Client: My target is a DUF4167 domain-containing protein from an unclassified Bosea, and the site is a mostly helical stretch.

Target sequence: MNDRRPRTQMSRPAPRPQRGSLGPAAMRQAYERCLTLAQAAALAGDRIEAERHYQQAEHYLRSLAEERAA

Starting nanobody: QLQLVESGGGLVQAGGSLRLSCTASGSTYKMGWFRQGPGKEREFVAVIDWNLSVTYYVDSVKGRFTISRDNAKNTLYLQMNSLKSEDTAVYYCAAQRGHYSDFSYWGKGTRVTVSS

Predicted complex (target, then binder):
């Protein structure tokens, strides 16, 4: 029996990120996503939705600042 | 300087469909559609983000309009279905090359007229 498995990065488990701890690139992307949604909701006149997204964007911005200080 | 060129506007009967295109001369971060109806201020229609596939629509077009983009062609689309007379406007493509909310680059617009 000659069963050859291809070597893939998917066969090795990646380290699981800690809860509430994303890497800086992932946090920047999440910040940019939330900011886009907030700004679009504001342009569309949906103030409640805009505020929700701004609050989430502020979360990621603060997390990025903590990562730089660490 | 980034240039944006819209196409696809025209005259269509209510209930009909049109697809607008906007070709950008270079890479963009956010792209969106705005429109200005007769005697009205320009209003937001829809936005799409480059890297996050985020979309957002003004309530008046939800379920009828679909924004999409083809990054390989630097082209933004707006599929407009179930058109109504209130959709009559000049439609503007807009783009942002940075992270801020202000759309700094604008096309000349394409006219959409929806007749009854």
């Amino acid at each position: 029996m000659n069963d050859r498995r291809p070597r893939t990065q998917m066969s090795r488990p990646a380290p699981r990120p800690q809860r509430g701890s994303l890497g800086p690139a992932a946090m920047r992307q999440a910040y940019e996503r939330c900011l886009t949604l907030a700004q679009a909701a504001a342009l569309a006149g949906d103030r409640i939705e805009a505020e929700r997204h701004y609050q989430q964007a502020e979360h990621y911005l603060r997390s990025l600042a903590e990562e730089r200080a660490a | 300087q980034l240039q944006l060129v819209e196409s696809g506007g025209g005259l269509v009967q209510a209930g009909g469909s049109l697809r607008l295109s906007c070709t950008a001369s270079g890479s963009t971060y956010k792209m969106g559609w705005f429109r200005q109806g007769p005697g009205k201020e320009r209003e937001f229609v829809a936005v799409i983000d480059w890297n996050l596939s985020v979309t957002y629509y003004v309530d008046s077009v939800k379920g009828r309009f679909t924004i999409s983009r083809d990054n390989a062609k630097n082209t933004l689309y707006l599929q407009m279905n179930s058109l109504k007379s209130e959709d009559t406007a000049v439609y503007y493509c807009a783009a942002q090359r940075g992270h801020y909310s202000d759309f700094s680059y604008w096309g000349k617009g394409t006219r959409v007229t929806v007749s009854s």

How do they meet?

Consultant: All structures and binding outcomes here are computed, with no affinity measurements behind them. Numbering runs sequentially along each chain, without an antibody scheme. Binder Phe34, Phe44, Val54, Tyr56, Val58 and Phe103 cover a largely nonpolar target face around Leu37, Ala40, Ala41, Leu43 and Ala44. Binder Lys30 hydrogen-bonds to target Thr36 and Gln39, and binder His99 to target Glu32.

Client: What does the binder mutation Gly98Asp do?

Consultant: It gives a better predicted binder, which becomes the incumbent, the design we build on. Neither residue makes a lasting target contact, so the effect may be indirect, perhaps through a less flexible loop. Binder Val47 now meets target Thr36 as Lys30 lets go of it, and the binder's Tyr100 backbone hydrogen-bonds to target Gln39.

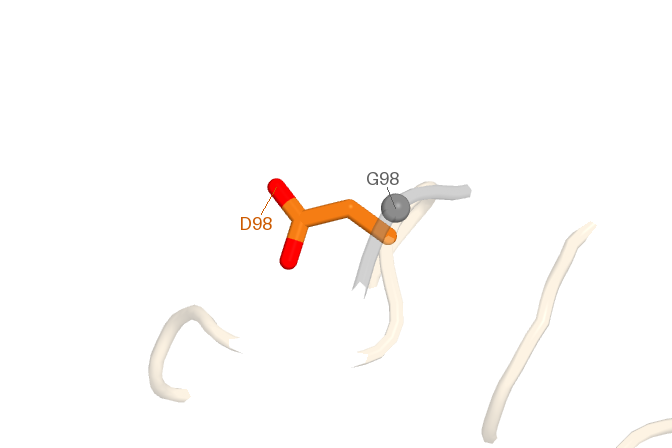
Gly98Asp has no target residue near enough to draw; close-ups show old side chains gray, new ones orange and target residues blue. Throughout, dashed lines are the polar contacts of just the one model drawn; the description keeps to bonds found in a majority of the models.

Client: What about Lys30Asn, Tyr56Trp and Phe103Tyr?

Consultant: This candidate is predicted to bind worse, so the incumbent stays. The shorter Asn30 bonds to target Thr36 instead of Gln39, while both aromatic replacements keep their partners. The binder's new Val47 contact and Tyr100 backbone bond disappear, though no single mutation can be blamed.

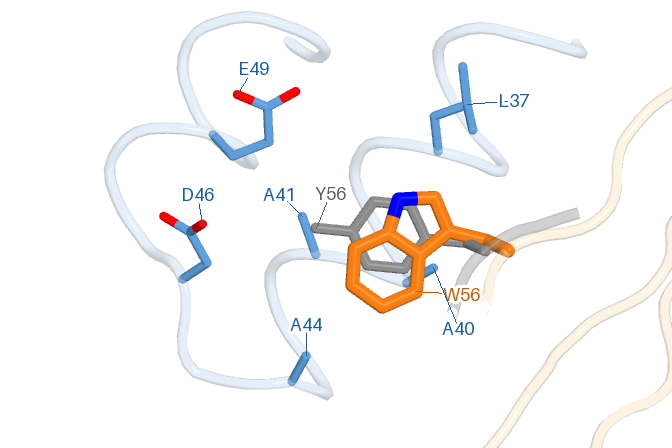
Tyr56Trp beside target Leu37, Ala40 and Ala41.

Client: And Val47Tyr, Tyr56Leu and His99Tyr?

Consultant: They make a far poorer predicted binder, with no reliable placement on the target. The original residues touch target Thr36, the Leu37–Ala40–Ala41 patch and Glu32, respectively. Crowding at Thr36 or lost aromatic coverage is conceivable, but unconfirmed.

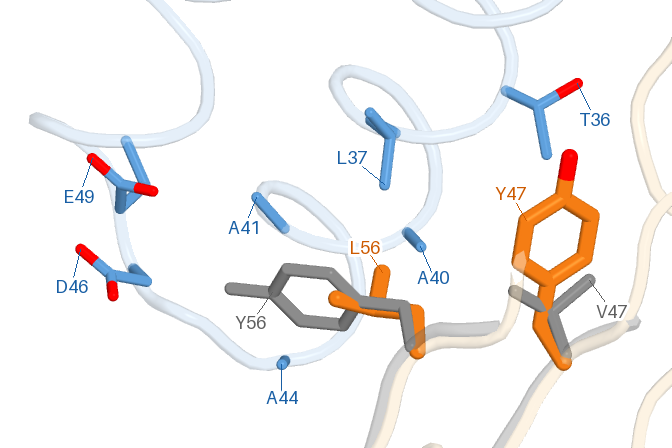
Tyr56Leu and Val47Tyr, overlaid on the incumbent's pose, near target Thr36, Leu37 and Ala40.

Client: How does Lys30Arg fare?

Consultant: It is predicted to bind worse. Arginine keeps the bond to target Gln39 and adds bonding and packing at Thr36, but the binder loses Val47's contact and Tyr100's backbone bond. The larger group may win its contacts at its neighbours' expense.

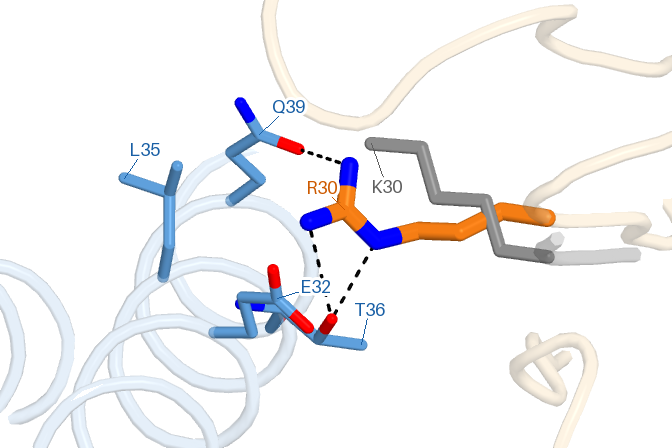
Lys30Arg with target Glu32, Leu35, Thr36 and Gln39.

Client: What of Lys30His, Val47Gln and Tyr100Asp?

Consultant: That is a far poorer predicted binder, without a trustworthy pose. In the incumbent, binder Lys30 and Val47 engage target Gln39 and Thr36, and binder Tyr100 lies against target Tyr31 and Leu35. Swapping that ring for a negative charge near target Glu32 could contribute.

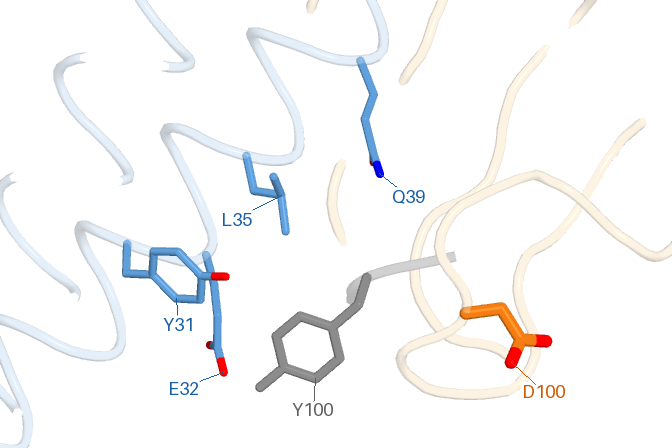
Tyr100Asp, overlaid on the incumbent's pose, near target Tyr31, Glu32 and Leu35.

Client: And Lys30Val with Ser53Ala?

Consultant: This pair is predicted to bind better and is carried forward. Val30 rests against target Thr36, giving up lysine's bond to Gln39, while Ala53, like serine, only grazes target Arg33. The binder shifts: its Gln96 bonds to target Gln39, and its Tyr100 trades the backbone bond for packing and a hydrogen bond at target Glu32. That rearrangement may explain the gain.

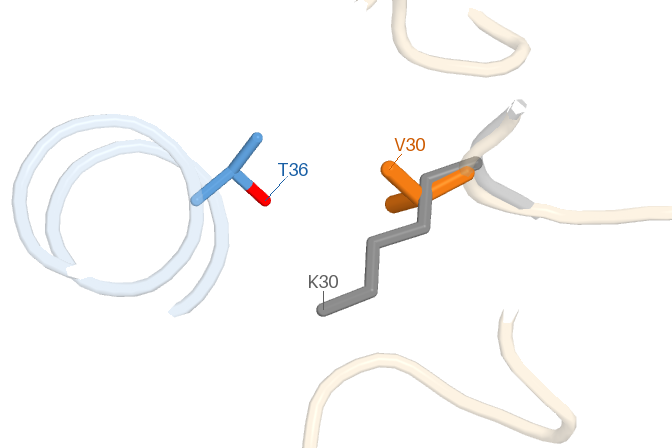
Lys30Val beside target Thr36, with the old binder overlaid on the new pose.

Client: What about Val30Lys, Leu52Gly and Gln96Ser?

Consultant: The result is a better predicted binder and the new incumbent. Restored Lys30 both packs against target Thr36 and bonds to Gln39, which Ser96 releases. Binder Tyr100 regains its backbone bond, while binder position 52 has no persistent contact either way. The gain comes despite some lost packing and binder Asp59 approaching the similarly charged target Asp46.

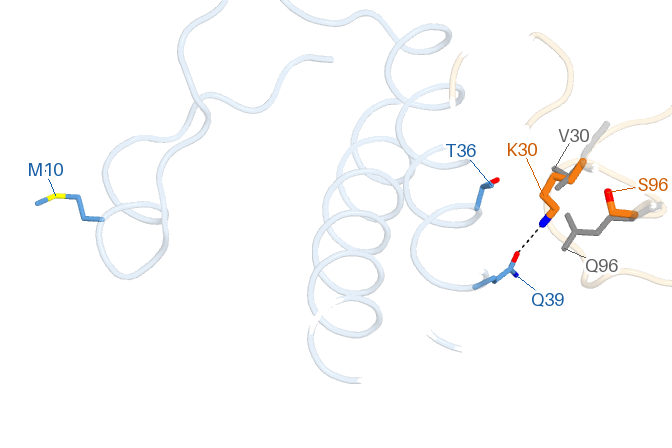
Val30Lys and Gln96Ser with target Met10, Thr36 and Gln39.

Client: How do Val54Ile and His99Ile compare?

Consultant: Together they are predicted to bind far worse. Ile54 still meets target Arg33 and Leu37, and Ile99 still meets target Glu32. Binder Tyr100, however, loses its hold on that glutamate, suggesting a disturbed polar edge.

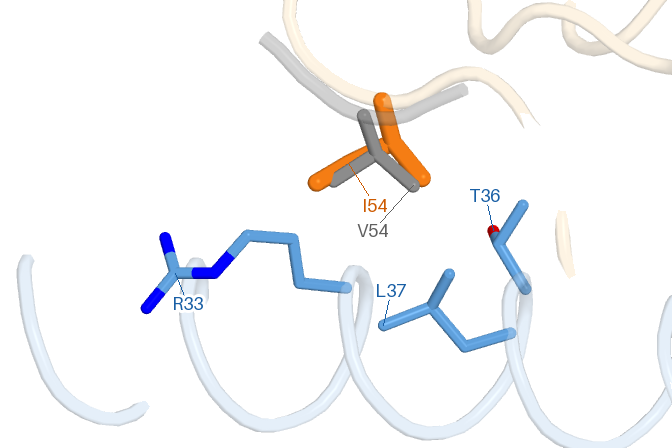
Val54Ile beside target Arg33, Thr36 and Leu37.

Client: And Tyr56Trp alone?

Consultant: It makes a far poorer predicted binder. Tryptophan keeps target Leu37, Ala40 and Ala41 and adds Ala44, and the two aspartates separate. These contacts don't explain the drop; perhaps the larger ring fits this surface awkwardly.

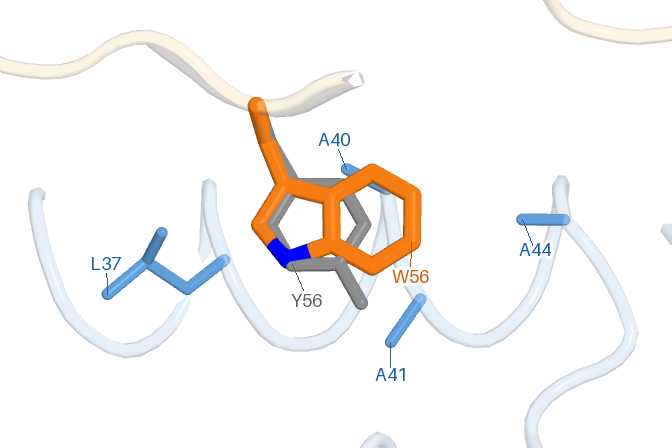
Tyr56Trp with target Leu37, Ala40, Ala41 and Ala44, the old binder overlaid on the new pose.

Client: What happens with Lys30Val, Ser96Leu and His99Ile?

Consultant: The candidate is predicted to bind worse. Leu96 reaches target Met10, and Ile99 spreads onto target Leu35 and Thr36. But target Gln39 loses its bonds from binder positions 30 and 100, and binder Phe103 leaves target Leu43. New contacts, even a salt bridge to target Arg33, apparently fail to compensate.

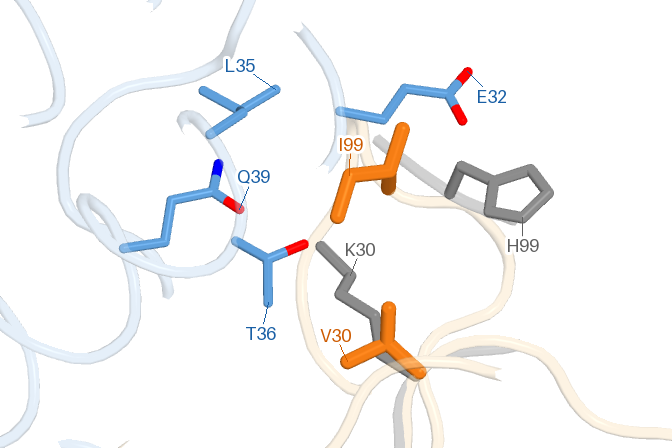
His99Ile and Lys30Val near target Glu32, Leu35, Thr36 and Gln39, the old binder overlaid on the new pose.

Client: And just Lys30Val with His99Ile?

Consultant: That is a far poorer predicted binder. Val30 keeps target Thr36 but cannot hydrogen-bond to Gln39, and Ile99 sets a nonpolar group against target Glu32 and Leu35. The previous candidate differs only by Ser96Leu, so that leucine seems to soften the loss, possibly through target Met10.

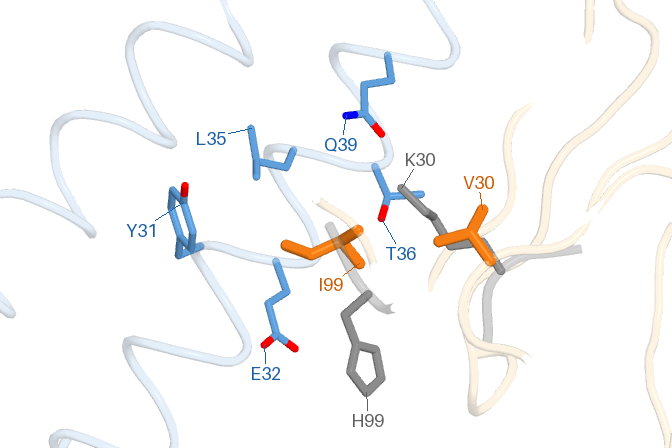
His99Ile and Lys30Val beside target Glu32, Leu35, Thr36 and Gln39.

Client: What about Asn51Trp and Thr55Gly?

Consultant: This pair is predicted to bind far worse, and no dependable pose emerges. The original residues only brush target Arg33 and Leu37, so their contacts explain little. Added bulk or a looser backbone might be responsible.

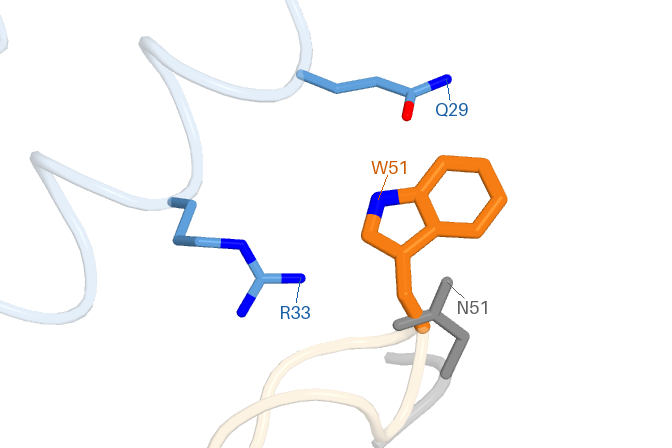
Asn51Trp near target Gln29 and Arg33.

Client: How about Lys30Leu with Ala53Trp?

Consultant: A far poorer predicted binder results. Leu30 scarcely reaches lysine's partners, target Thr36 and Gln39, and Trp53 merely skims target Gln29 and Arg33. The pose moves and binder Val47 and Tyr100 lose packing, so the added hydrophobic surface seems poorly used.

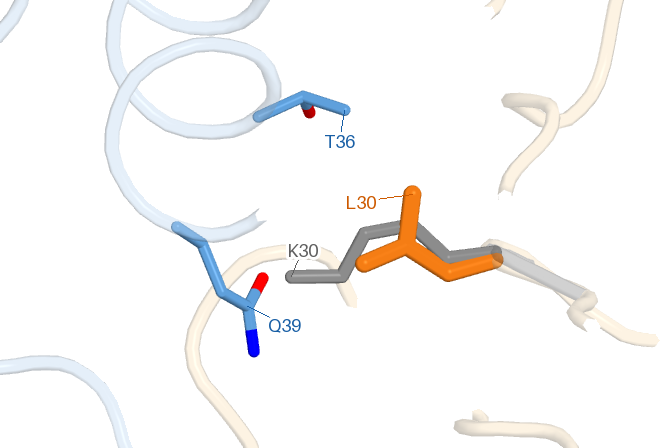
Lys30Leu with target Thr36 and Gln39, the old binder overlaid on the new pose.

Client: And Val54Leu, Tyr100Pro and Phe103Tyr?

Consultant: They are predicted to bind far worse. Leu54 keeps valine's partners. Pro100 retains target Leu35 and the backbone bond to Gln39 but gives up Tyr31 and Glu32, while Tyr103 drifts from target Leu43. The lost aromatic packing plausibly outweighs new polar contacts with target Arg33 and Glu49.

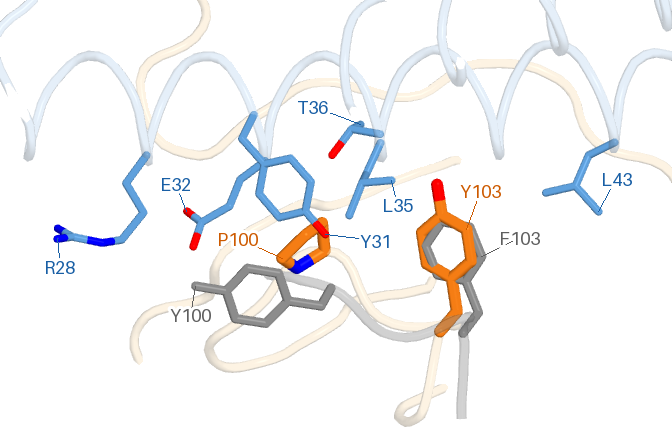
Tyr100Pro and Phe103Tyr with target Tyr31, Glu32, Leu35 and Leu43.

Client: What do Ala53Val, Tyr56Asn and Tyr100His give?

Consultant: They give a far poorer predicted binder that cannot be placed with confidence. Binder Ala53 hardly touches the target, whereas both tyrosines cover parts of its helix, so shrinking them together is the likelier cause.

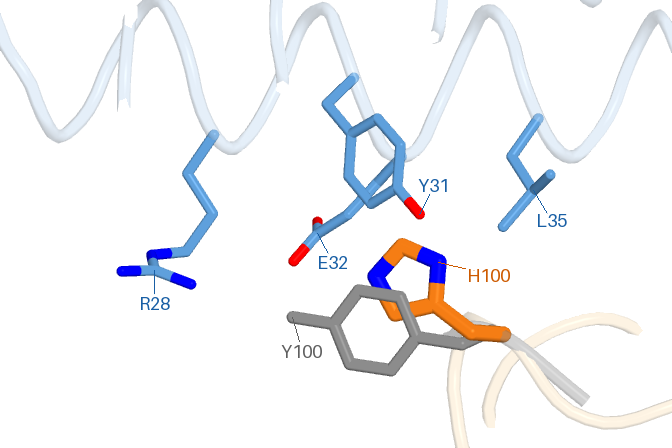
Tyr100His, overlaid on the incumbent's pose, near target Tyr31, Glu32 and Leu35.

Client: And Val54Ile, His99Ile and Asp102Ser?

Consultant: This candidate is predicted to bind far worse. Both isoleucines keep their predecessors' partners, Ser102 stays peripheral near target Gln39, and binder Val47 leaves target Thr36. These small changes hardly explain the drop, though it echoes the earlier isoleucine pair.

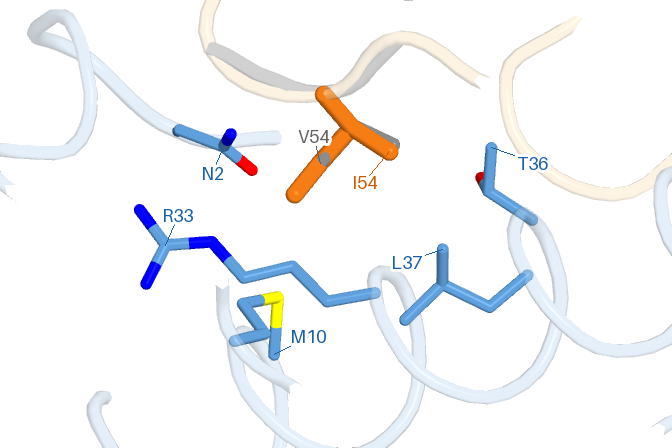
Val54Ile near target Arg33, Thr36 and Leu37, the old binder overlaid on the new pose.

Client: Which design comes out best overall?

Consultant: The incumbent, carrying Leu52Gly, Ser53Ala, Gln96Ser and Gly98Asp. It is predicted to bind far better than the start, with moderate confidence in its modelled interface.

Final sequence: QLQLVESGGGLVQAGGSLRLSCTASGSTYKMGWFRQGPGKEREFVAVIDWNGAVTYYVDSVKGRFTISRDNAKNTLYLQMNSLKSEDTAVYYCAASRDHYSDFSYWGKGTRVTVSS

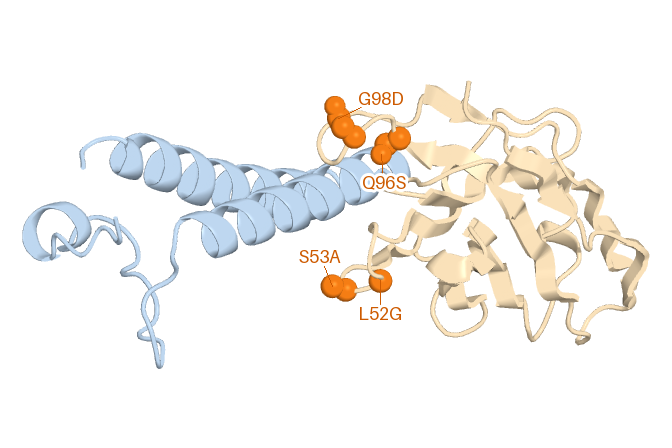
The final complex, with the target pale blue, the binder pale orange and side chains that differ from the start as orange spheres.

Client: What does this target want from a binder?

Consultant: The predictions favor closely fitted nonpolar side chains along its helix: binder Phe34, Phe44 and Phe103 around target Leu43, valines at binder positions 47, 54 and 58, and binder Tyr56 over target Leu37, Ala40 and Ala41. At the polar edge, they favor binder Lys30 spanning target Thr36 and Gln39, although valine there appears in one improved candidate. They also favor binder His99 beside target Glu32, and binder Tyr100 linking target Tyr31, Glu32, Leu35 and Gln39. Binder Asp98 seems to help indirectly.

They argue against enlarging binder Tyr56 to tryptophan or Lys30 to arginine, even though both add contacts. Every candidate replacing binder His99 or Tyr100 is also a poorer predicted binder, though each carries other mutations that may share the blame.